Mutational analysis of a nanobody designed against small nuclear ribonucleoprotein F

The target is small nuclear ribonucleoprotein F: MSAGMPINPKPFLNGLTGKPVLVKLKWGQEYKGFLVSVDGYMNMQLANTEEVIEGSVTGNLGEVLIRCNNVLYIKGMEDDDEEGEMRD

The starting nanobody, numbered sequentially rather than by an antibody scheme: QVQLVESGGGLVQAGGSLRLSCAASGRTFDILAMGWFRQAPGKEREFVAAIIWSTGSTYYADSVKGRFTISRDNAKNTVYLQMNSLKPEDTAVYYCAASDSDVIRIRGIESYNYWGQGTQVTVSS

All structures and binding effects described here are computed, not measured in the laboratory.

1. The first variant is D100S+S101N, with the starting design as the reference. In the binder's CDR3, Asp100 hydrogen-bonds through its backbone to target Arg67, which Ser101 only grazes. The pair leaves the predicted interaction essentially alone and is not kept. Ser100 and Asn101 make the same contacts as before, probably because a backbone bond depends little on the side chain.

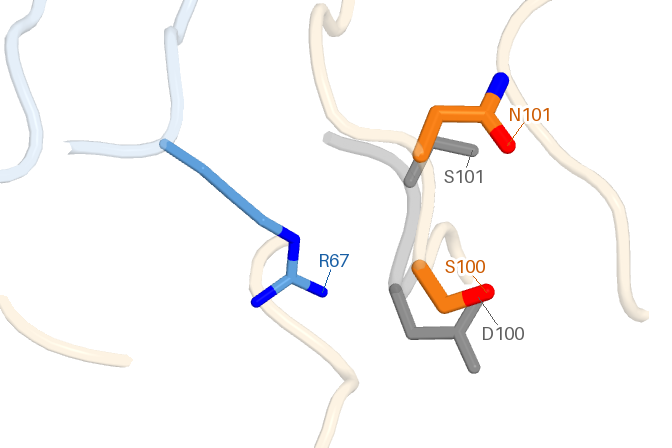
D100S+S101N beside target Arg67, with old side chains in gray, new ones in orange and target residues in blue. Each close-up shows one of several predicted models, with close polar atoms joined by dashes; the discussion ignores those that don't recur across predictions.

2. D30E+S54A alters CDR1 Asp30, whose backbone bonds to target Arg67, and CDR2 Ser54, which lies against target Asp39 and hydrogen-bonds to it. Predicted affinity stays about as it is, and the reference stands. The longer Glu30 adds a salt bridge to Arg67, while Ala54 keeps the packing but has no hydroxyl for the bond. These effects may cancel, or both may be small.

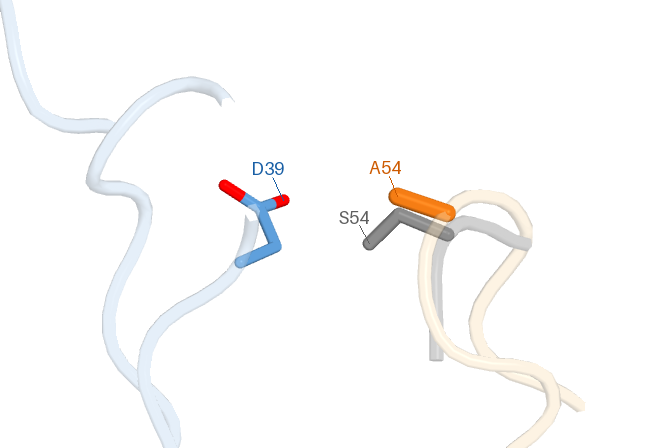
S54A beside target Asp39.

3. S57N+D100S changes CDR2 Ser57, a hydrogen-bond partner of target Gln45, and revisits Asp100 beside target Arg67. Computed affinity afterwards is virtually unchanged, so neither mutation is adopted. The amide of Asn57 bonds to both Ser37 and Gln45 of the target and rests against the latter, while Ser100 retains the backbone bond. The added polar contact brings no evident benefit here.

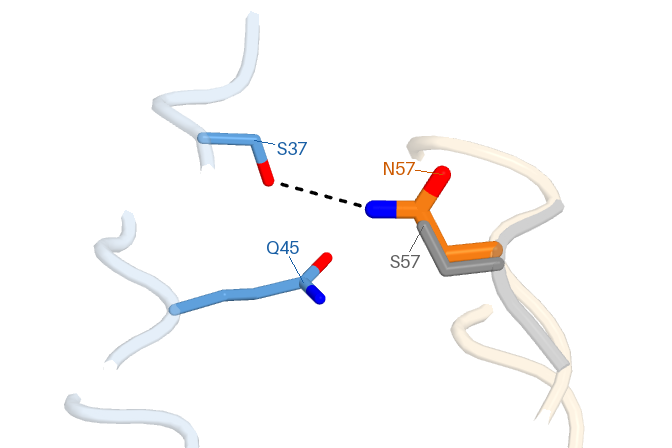
S57N with target Ser37 and Gln45.

4. S54Y+I106R replaces Ser54, next to target Asp39, and CDR3 Ile106, which pairs backbone to backbone with target Glu63 and packs against Glu63 and Val64. Introducing these mutations is predicted to lower binding sharply, and they are discarded. The variant has no reliable modelled placement, so its contacts are unknown. Tyrosine may crowd a site suited to a small residue, or arginine may disrupt hydrophobic packing.

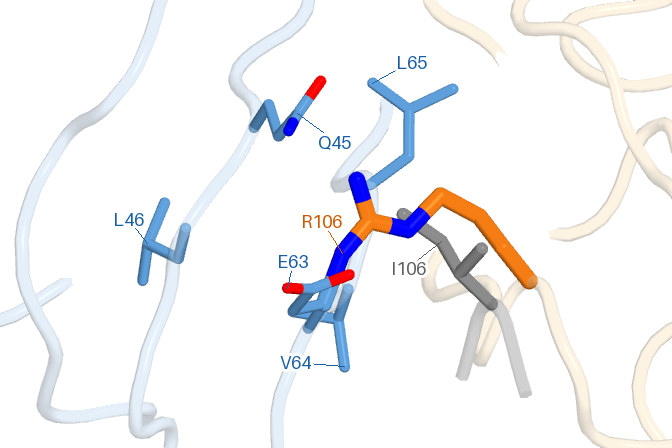
I106R with target Glu63, Val64 and Leu65.

5. D30T+D100P changes Asp30 and Asp100, both of which hold target Arg67 through their backbones. With this pair included, the binder is expected to underperform the reference, which is retained. Both bonds survive, so the contacts do not explain the loss. Proline may constrain CDR3 unfavorably, or removing negative charge at both positions may weaken attraction to the arginine.

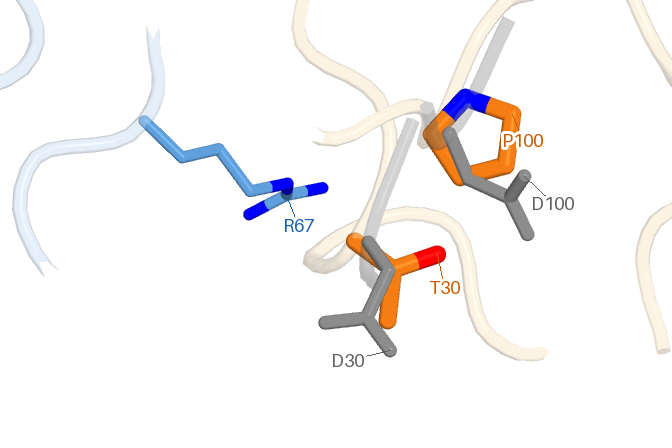
D30T+D100P around target Arg67.

6. S57R+R105K exchanges Ser57, bonded to target Gln45, and CDR3 Arg105, which lies against target Leu61. The modelled complex seems more loosely bound, and the variant is set aside. Lys105 still meets Leu61, but Arg57 merely brushes target Val36 and Gln45. Loss of the short-range hydrogen bond is a plausible cause, although lysine may also be an imperfect substitute.

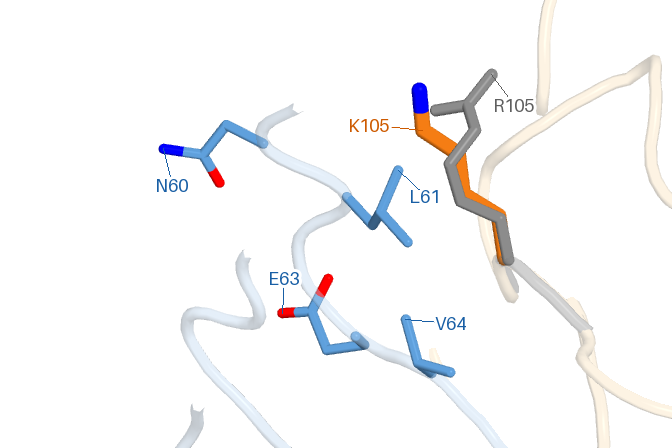
R105K near target Leu61, Glu63 and Val64.

7. T55S+R107F concerns CDR2 Thr55, which packs against target Asp39 and bonds to Gln45, and CDR3 Arg107, which contacts target Glu63 and forms a salt bridge with it. The pair weakens the predicted interaction and is dropped. Ser55, lacking the methyl group, keeps the bond but loses the packing. Phe107 still touches Glu63 but cannot pair with its charge. Either loss could account for the result.

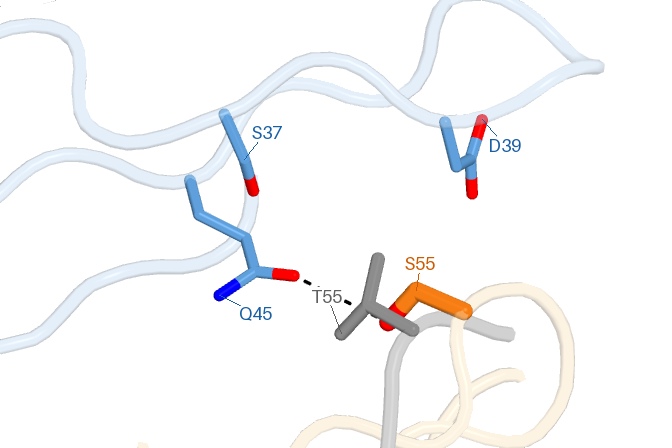
T55S with target Ser37, Asp39 and Gln45.

8. Y59F+D102G removes the hydroxyl of CDR2 Tyr59, which bonds to target Gln45 while the ring rests on Glu63, and the side chain of CDR3 Asp102. That aspartate has a backbone pairing and a salt bridge with target Arg67, and it also touches and bonds to Asn70. Predicted affinity improves, and this variant becomes the reference. Phe59 stays on Glu63, while Gly102 keeps the Arg67 pairing and bonds to Asn70 through its backbone. The salt bridge disappears, as do the Gln45 bonds from binder positions 59 and 55. Those polar contacts may not have repaid the cost of shedding water, or glycine may let the loop settle better.

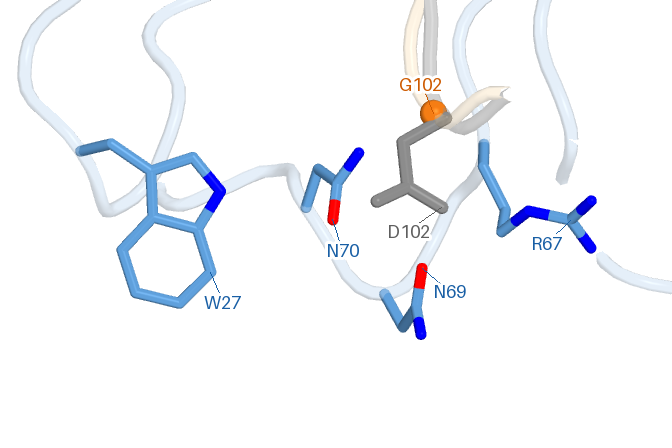
D102G with target Trp27, Arg67 and Asn70.

9. T55N+V103W changes Thr55, now only lightly touching target Ser37, Asp39 and Gln45, and CDR3 Val103, which packs against target Tyr31 and Ile66. Computed affinity is reduced, and the reference is unchanged. Asn55 remains peripheral, whereas Trp103 extends its contacts to target Leu61 and Val64. Wider contact need not mean better fit, and the indole may be too bulky for this hydrophobic patch.

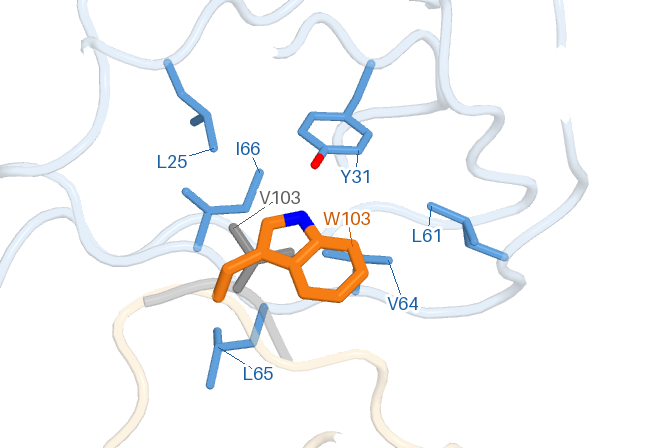
V103W among target Tyr31, Leu61, Val64 and Ile66.

10. T55R+I106W replaces the loosely engaged Thr55 and also Ile106, which lies along target Glu63 and Val64. These mutations are expected to lower binding greatly and are not carried forward. The complex cannot be modelled with confidence. As in variant 4, a larger residue occupies position 106, which suggests limited room there, though each case includes another bulky mutation.

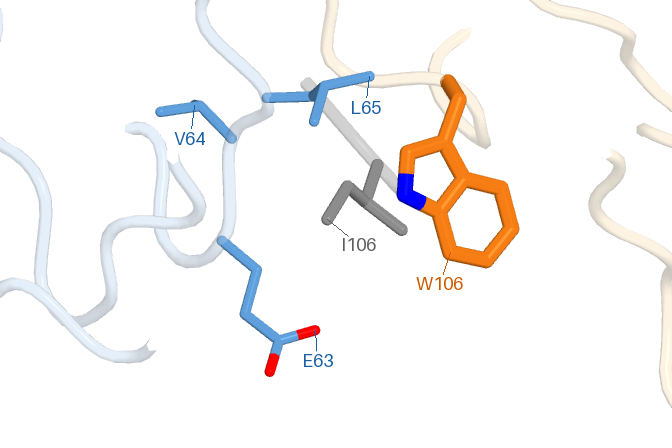
I106W with target Glu63, Val64 and Leu65.

11. V103A+R105E shortens Val103, on target Tyr31 and Ile66, and reverses the charge of Arg105, on target Leu61. A binder carrying both is predicted to fall far behind the reference, which therefore stands. Ala103 reaches Tyr31 but not Ile66, and binder Ile106 loses its packing with target Val64. Glu105 still touches Leu61. Thinner hydrophobic packing probably contributes, as may repulsion between the new glutamate and nearby target Glu63.

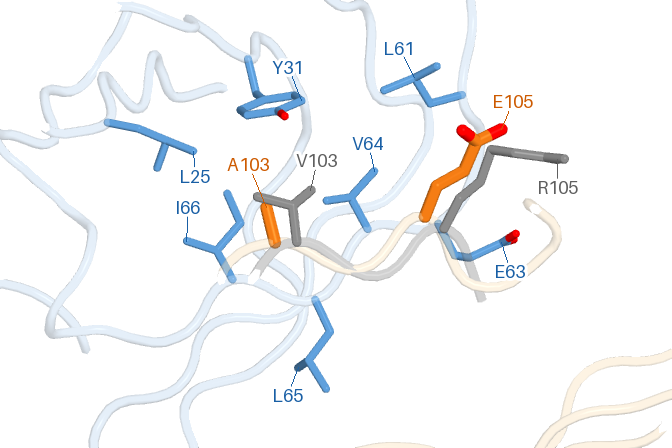
V103A+R105E with target Tyr31, Leu61, Glu63 and Ile66.

12. S101N+G102L alters Ser101, at the fringe of target Arg67, and Gly102, whose backbone bonds to target Arg67 and Asn70. The complex seems less tightly bound in the prediction, and the pair is rejected. Asn101 gains a backbone bond to Arg67. Leu102 keeps the Arg67 pairing but trades the Asn70 bond for packing. Since S101N was tolerated in variant 1, leucine is the likelier cause, perhaps because the loop fits best without a side chain here.

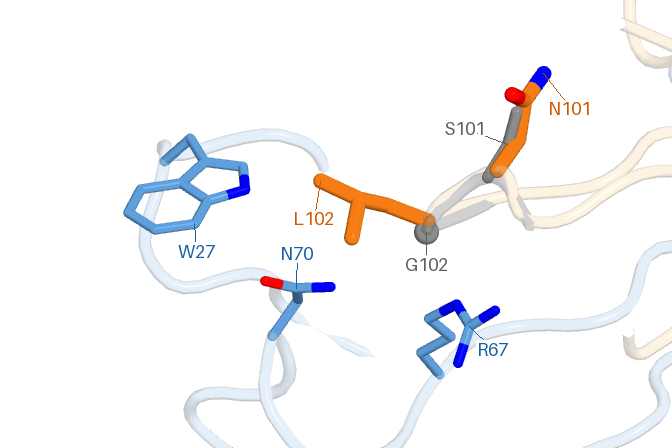
S101N+G102L with target Trp27, Arg67 and Asn70.

13. S57I+I104F changes Ser57, which in this reference only grazes target Gln45, and CDR3 Ile104, which pairs with the backbone of target Leu65 and packs against it. The predicted interaction weakens markedly, and neither mutation is kept. Phe104 preserves both kinds of contact and Ile57 skims target Ser37 and Gln45, so the contacts offer little explanation. A β-branched residue may better support the extended backbone at 104, and isoleucine may suit the polar surroundings of 57 poorly.

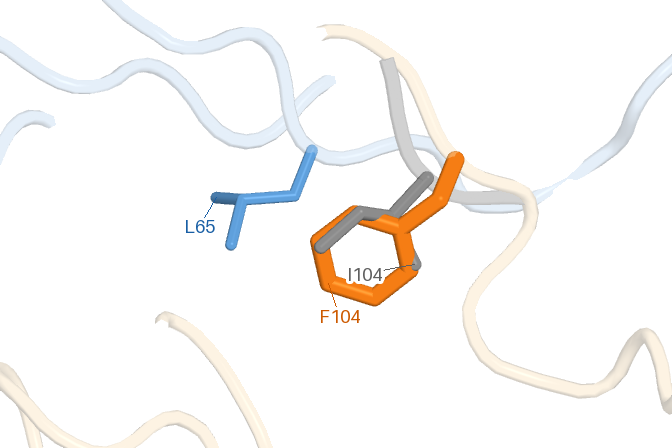
I104F against target Leu65.

14. T55M+S101K lengthens two marginal residues, Thr55 near target Ser37, Asp39 and Gln45, and Ser101 near target Arg67. Predicted affinity rises, making this variant the new reference. Met55 spreads across target Ser37, Val38, Asp39, Asn43, Met44, Gln45 and Leu65, while Lys101 stays peripheral and binder Ile106 loses its packing with target Val64. The flexible, nonpolar methionine probably fills space that threonine left open, although a contribution from lysine cannot be excluded.

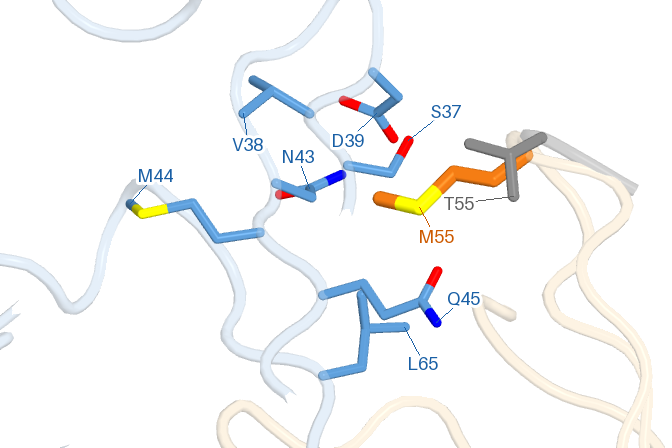
T55M with target Ser37, Val38, Asp39, Asn43, Met44, Gln45 and Leu65.

15. M55T+G108R reverts Met55, with its broad contact around target Asp39 and Gln45, and replaces CDR3 Gly108, which has no persistent target contact. Computed affinity is greatly reduced, so the reference is retained. Thr55 packs only against Asp39, and Arg108 forms no lasting contact. The result supports a role for methionine, but the drop exceeds the preceding gain, suggesting that the loop may also need glycine's flexibility at 108.

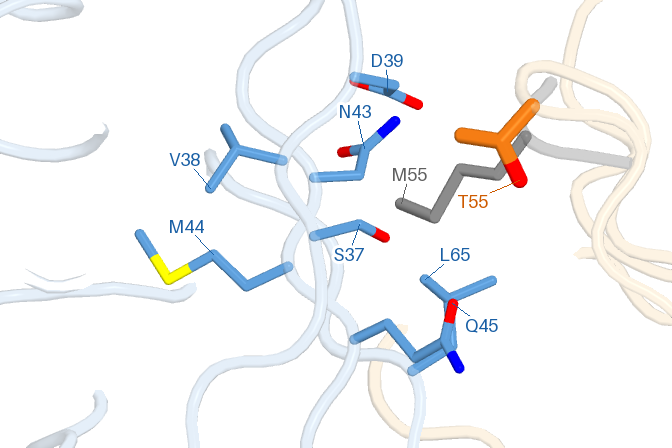
M55T with target Ser37, Asp39, Asn43, Gln45 and Leu65.

16. V103E+I104M replaces Val103, now resting on target Tyr31, and Ile104, paired with target Leu65. Introducing them is predicted to lower binding substantially, and both are discarded. Glu103 contacts target Leu25 instead of Tyr31. Met104 keeps the Leu65 contacts, and binder Ile106 gains packing with target Val64 and Leu65. A carboxylate in hydrophobic surroundings is the likely penalty, though position 104 has again lost its β-branching.

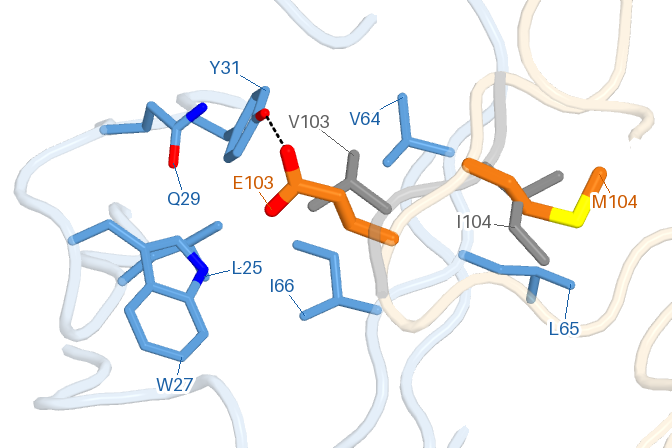
V103E+I104M with target Leu25, Tyr31 and Leu65.

17. F59Y+K101Q restores a hydroxyl to Phe59, on target Glu63, and neutralizes Lys101, at the edge of target Arg67. With these included, the binder is expected to trail the reference, which stays in place. Tyr59 regains its bond to target Gln45, and Gln101 remains marginal. Binder Ile52 loses contact with Gln45, while Ile106 regains target Val64. As in variant 8, the hydroxyl appears to bring no advantage, though the lost charge may also matter.

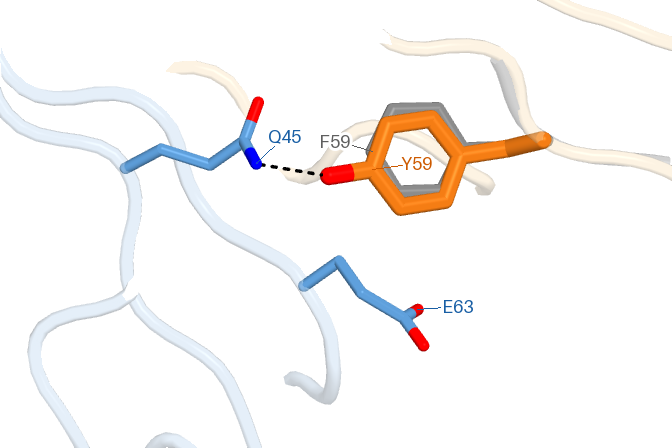
F59Y with target Gln45 and Glu63.

18. I52F+S57N changes CDR2 Ile52, packed against target Gln45 and Leu65, and Ser57, again bonded to Gln45. The modelled complex seems more tightly bound, and both mutations are adopted. Phe52 extends the packing to target Asp39, and Asn57 bonds to target Ser37 and Gln45. Binder Phe59 gains contact with Gln45 and Ile106 with Val64 and Leu65, while Met55 withdraws from Ser37 and Gln45. S57N made little difference in variant 3, which points to the broader aromatic surface of Phe52, but the backgrounds differ and the two may cooperate.

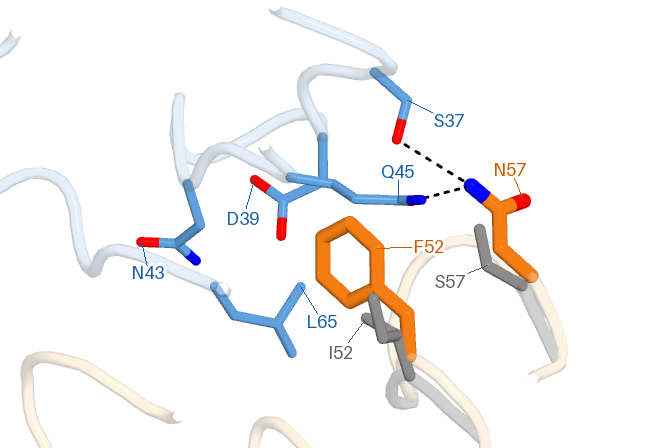
I52F+S57N with target Ser37, Asp39, Gln45 and Leu65.

The best design carries I52F+T55M+S57N+Y59F+S101K+D102G. Its interface is modelled with confidence, and it is predicted to bind far better than the starting nanobody.

Its sequence is: QVQLVESGGGLVQAGGSLRLSCAASGRTFDILAMGWFRQAPGKEREFVAAIFWSMGNTFYADSVKGRFTISRDNAKNTVYLQMNSLKPEDTAVYYCAASDKGVIRIRGIESYNYWGQGTQVTVSS

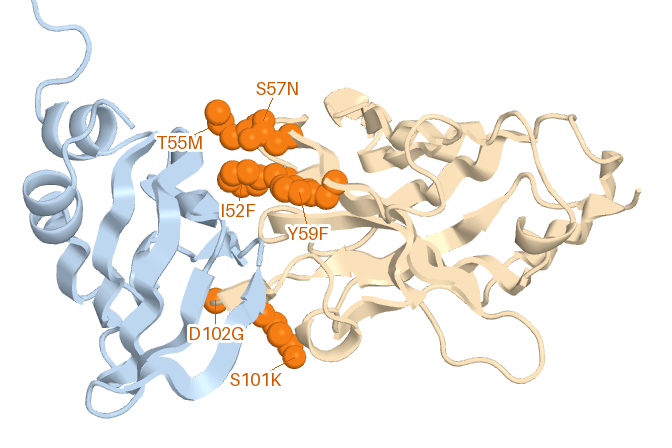
The final complex, with the target in pale blue, the binder in pale orange and side chains that differ from the start as orange spheres.

The predictions favor a binder whose CDR3 runs along target residues Glu63 to Arg67, pairing its backbone at 102 with Arg67, at 104 with Leu65 and at 106 with Glu63. The preferred side chains are glycine at 102 and medium-sized, β-branched hydrophobic residues at 103, 104 and 106, with Val103 facing target Tyr31. Arginine is best retained at 105, against target Leu61, and at 107, where it forms a salt bridge with Glu63. Binder positions 30 and 100 hold Arg67 through their backbones and tolerate some substitution, while the favored Lys101 makes little direct contact.

In CDR2, the predictions favor nonpolar cover for the target surface around Asp39, Gln45, Glu63 and Leu65, supplied by Phe52, Met55 and Phe59. Small polar residues complete it, with Ser54 bonding to Asp39 and Asn57 to Ser37 and Gln45. Because mutations were made in pairs, each individual preference remains an inference. With that reservation, the predictions argue against bulky residues at 54, 103, 104 and 106, alanine at 103, acids at 103 or 105, proline at 100, arginine or isoleucine at 57, leucine at 102, and replacing Gly108 with arginine.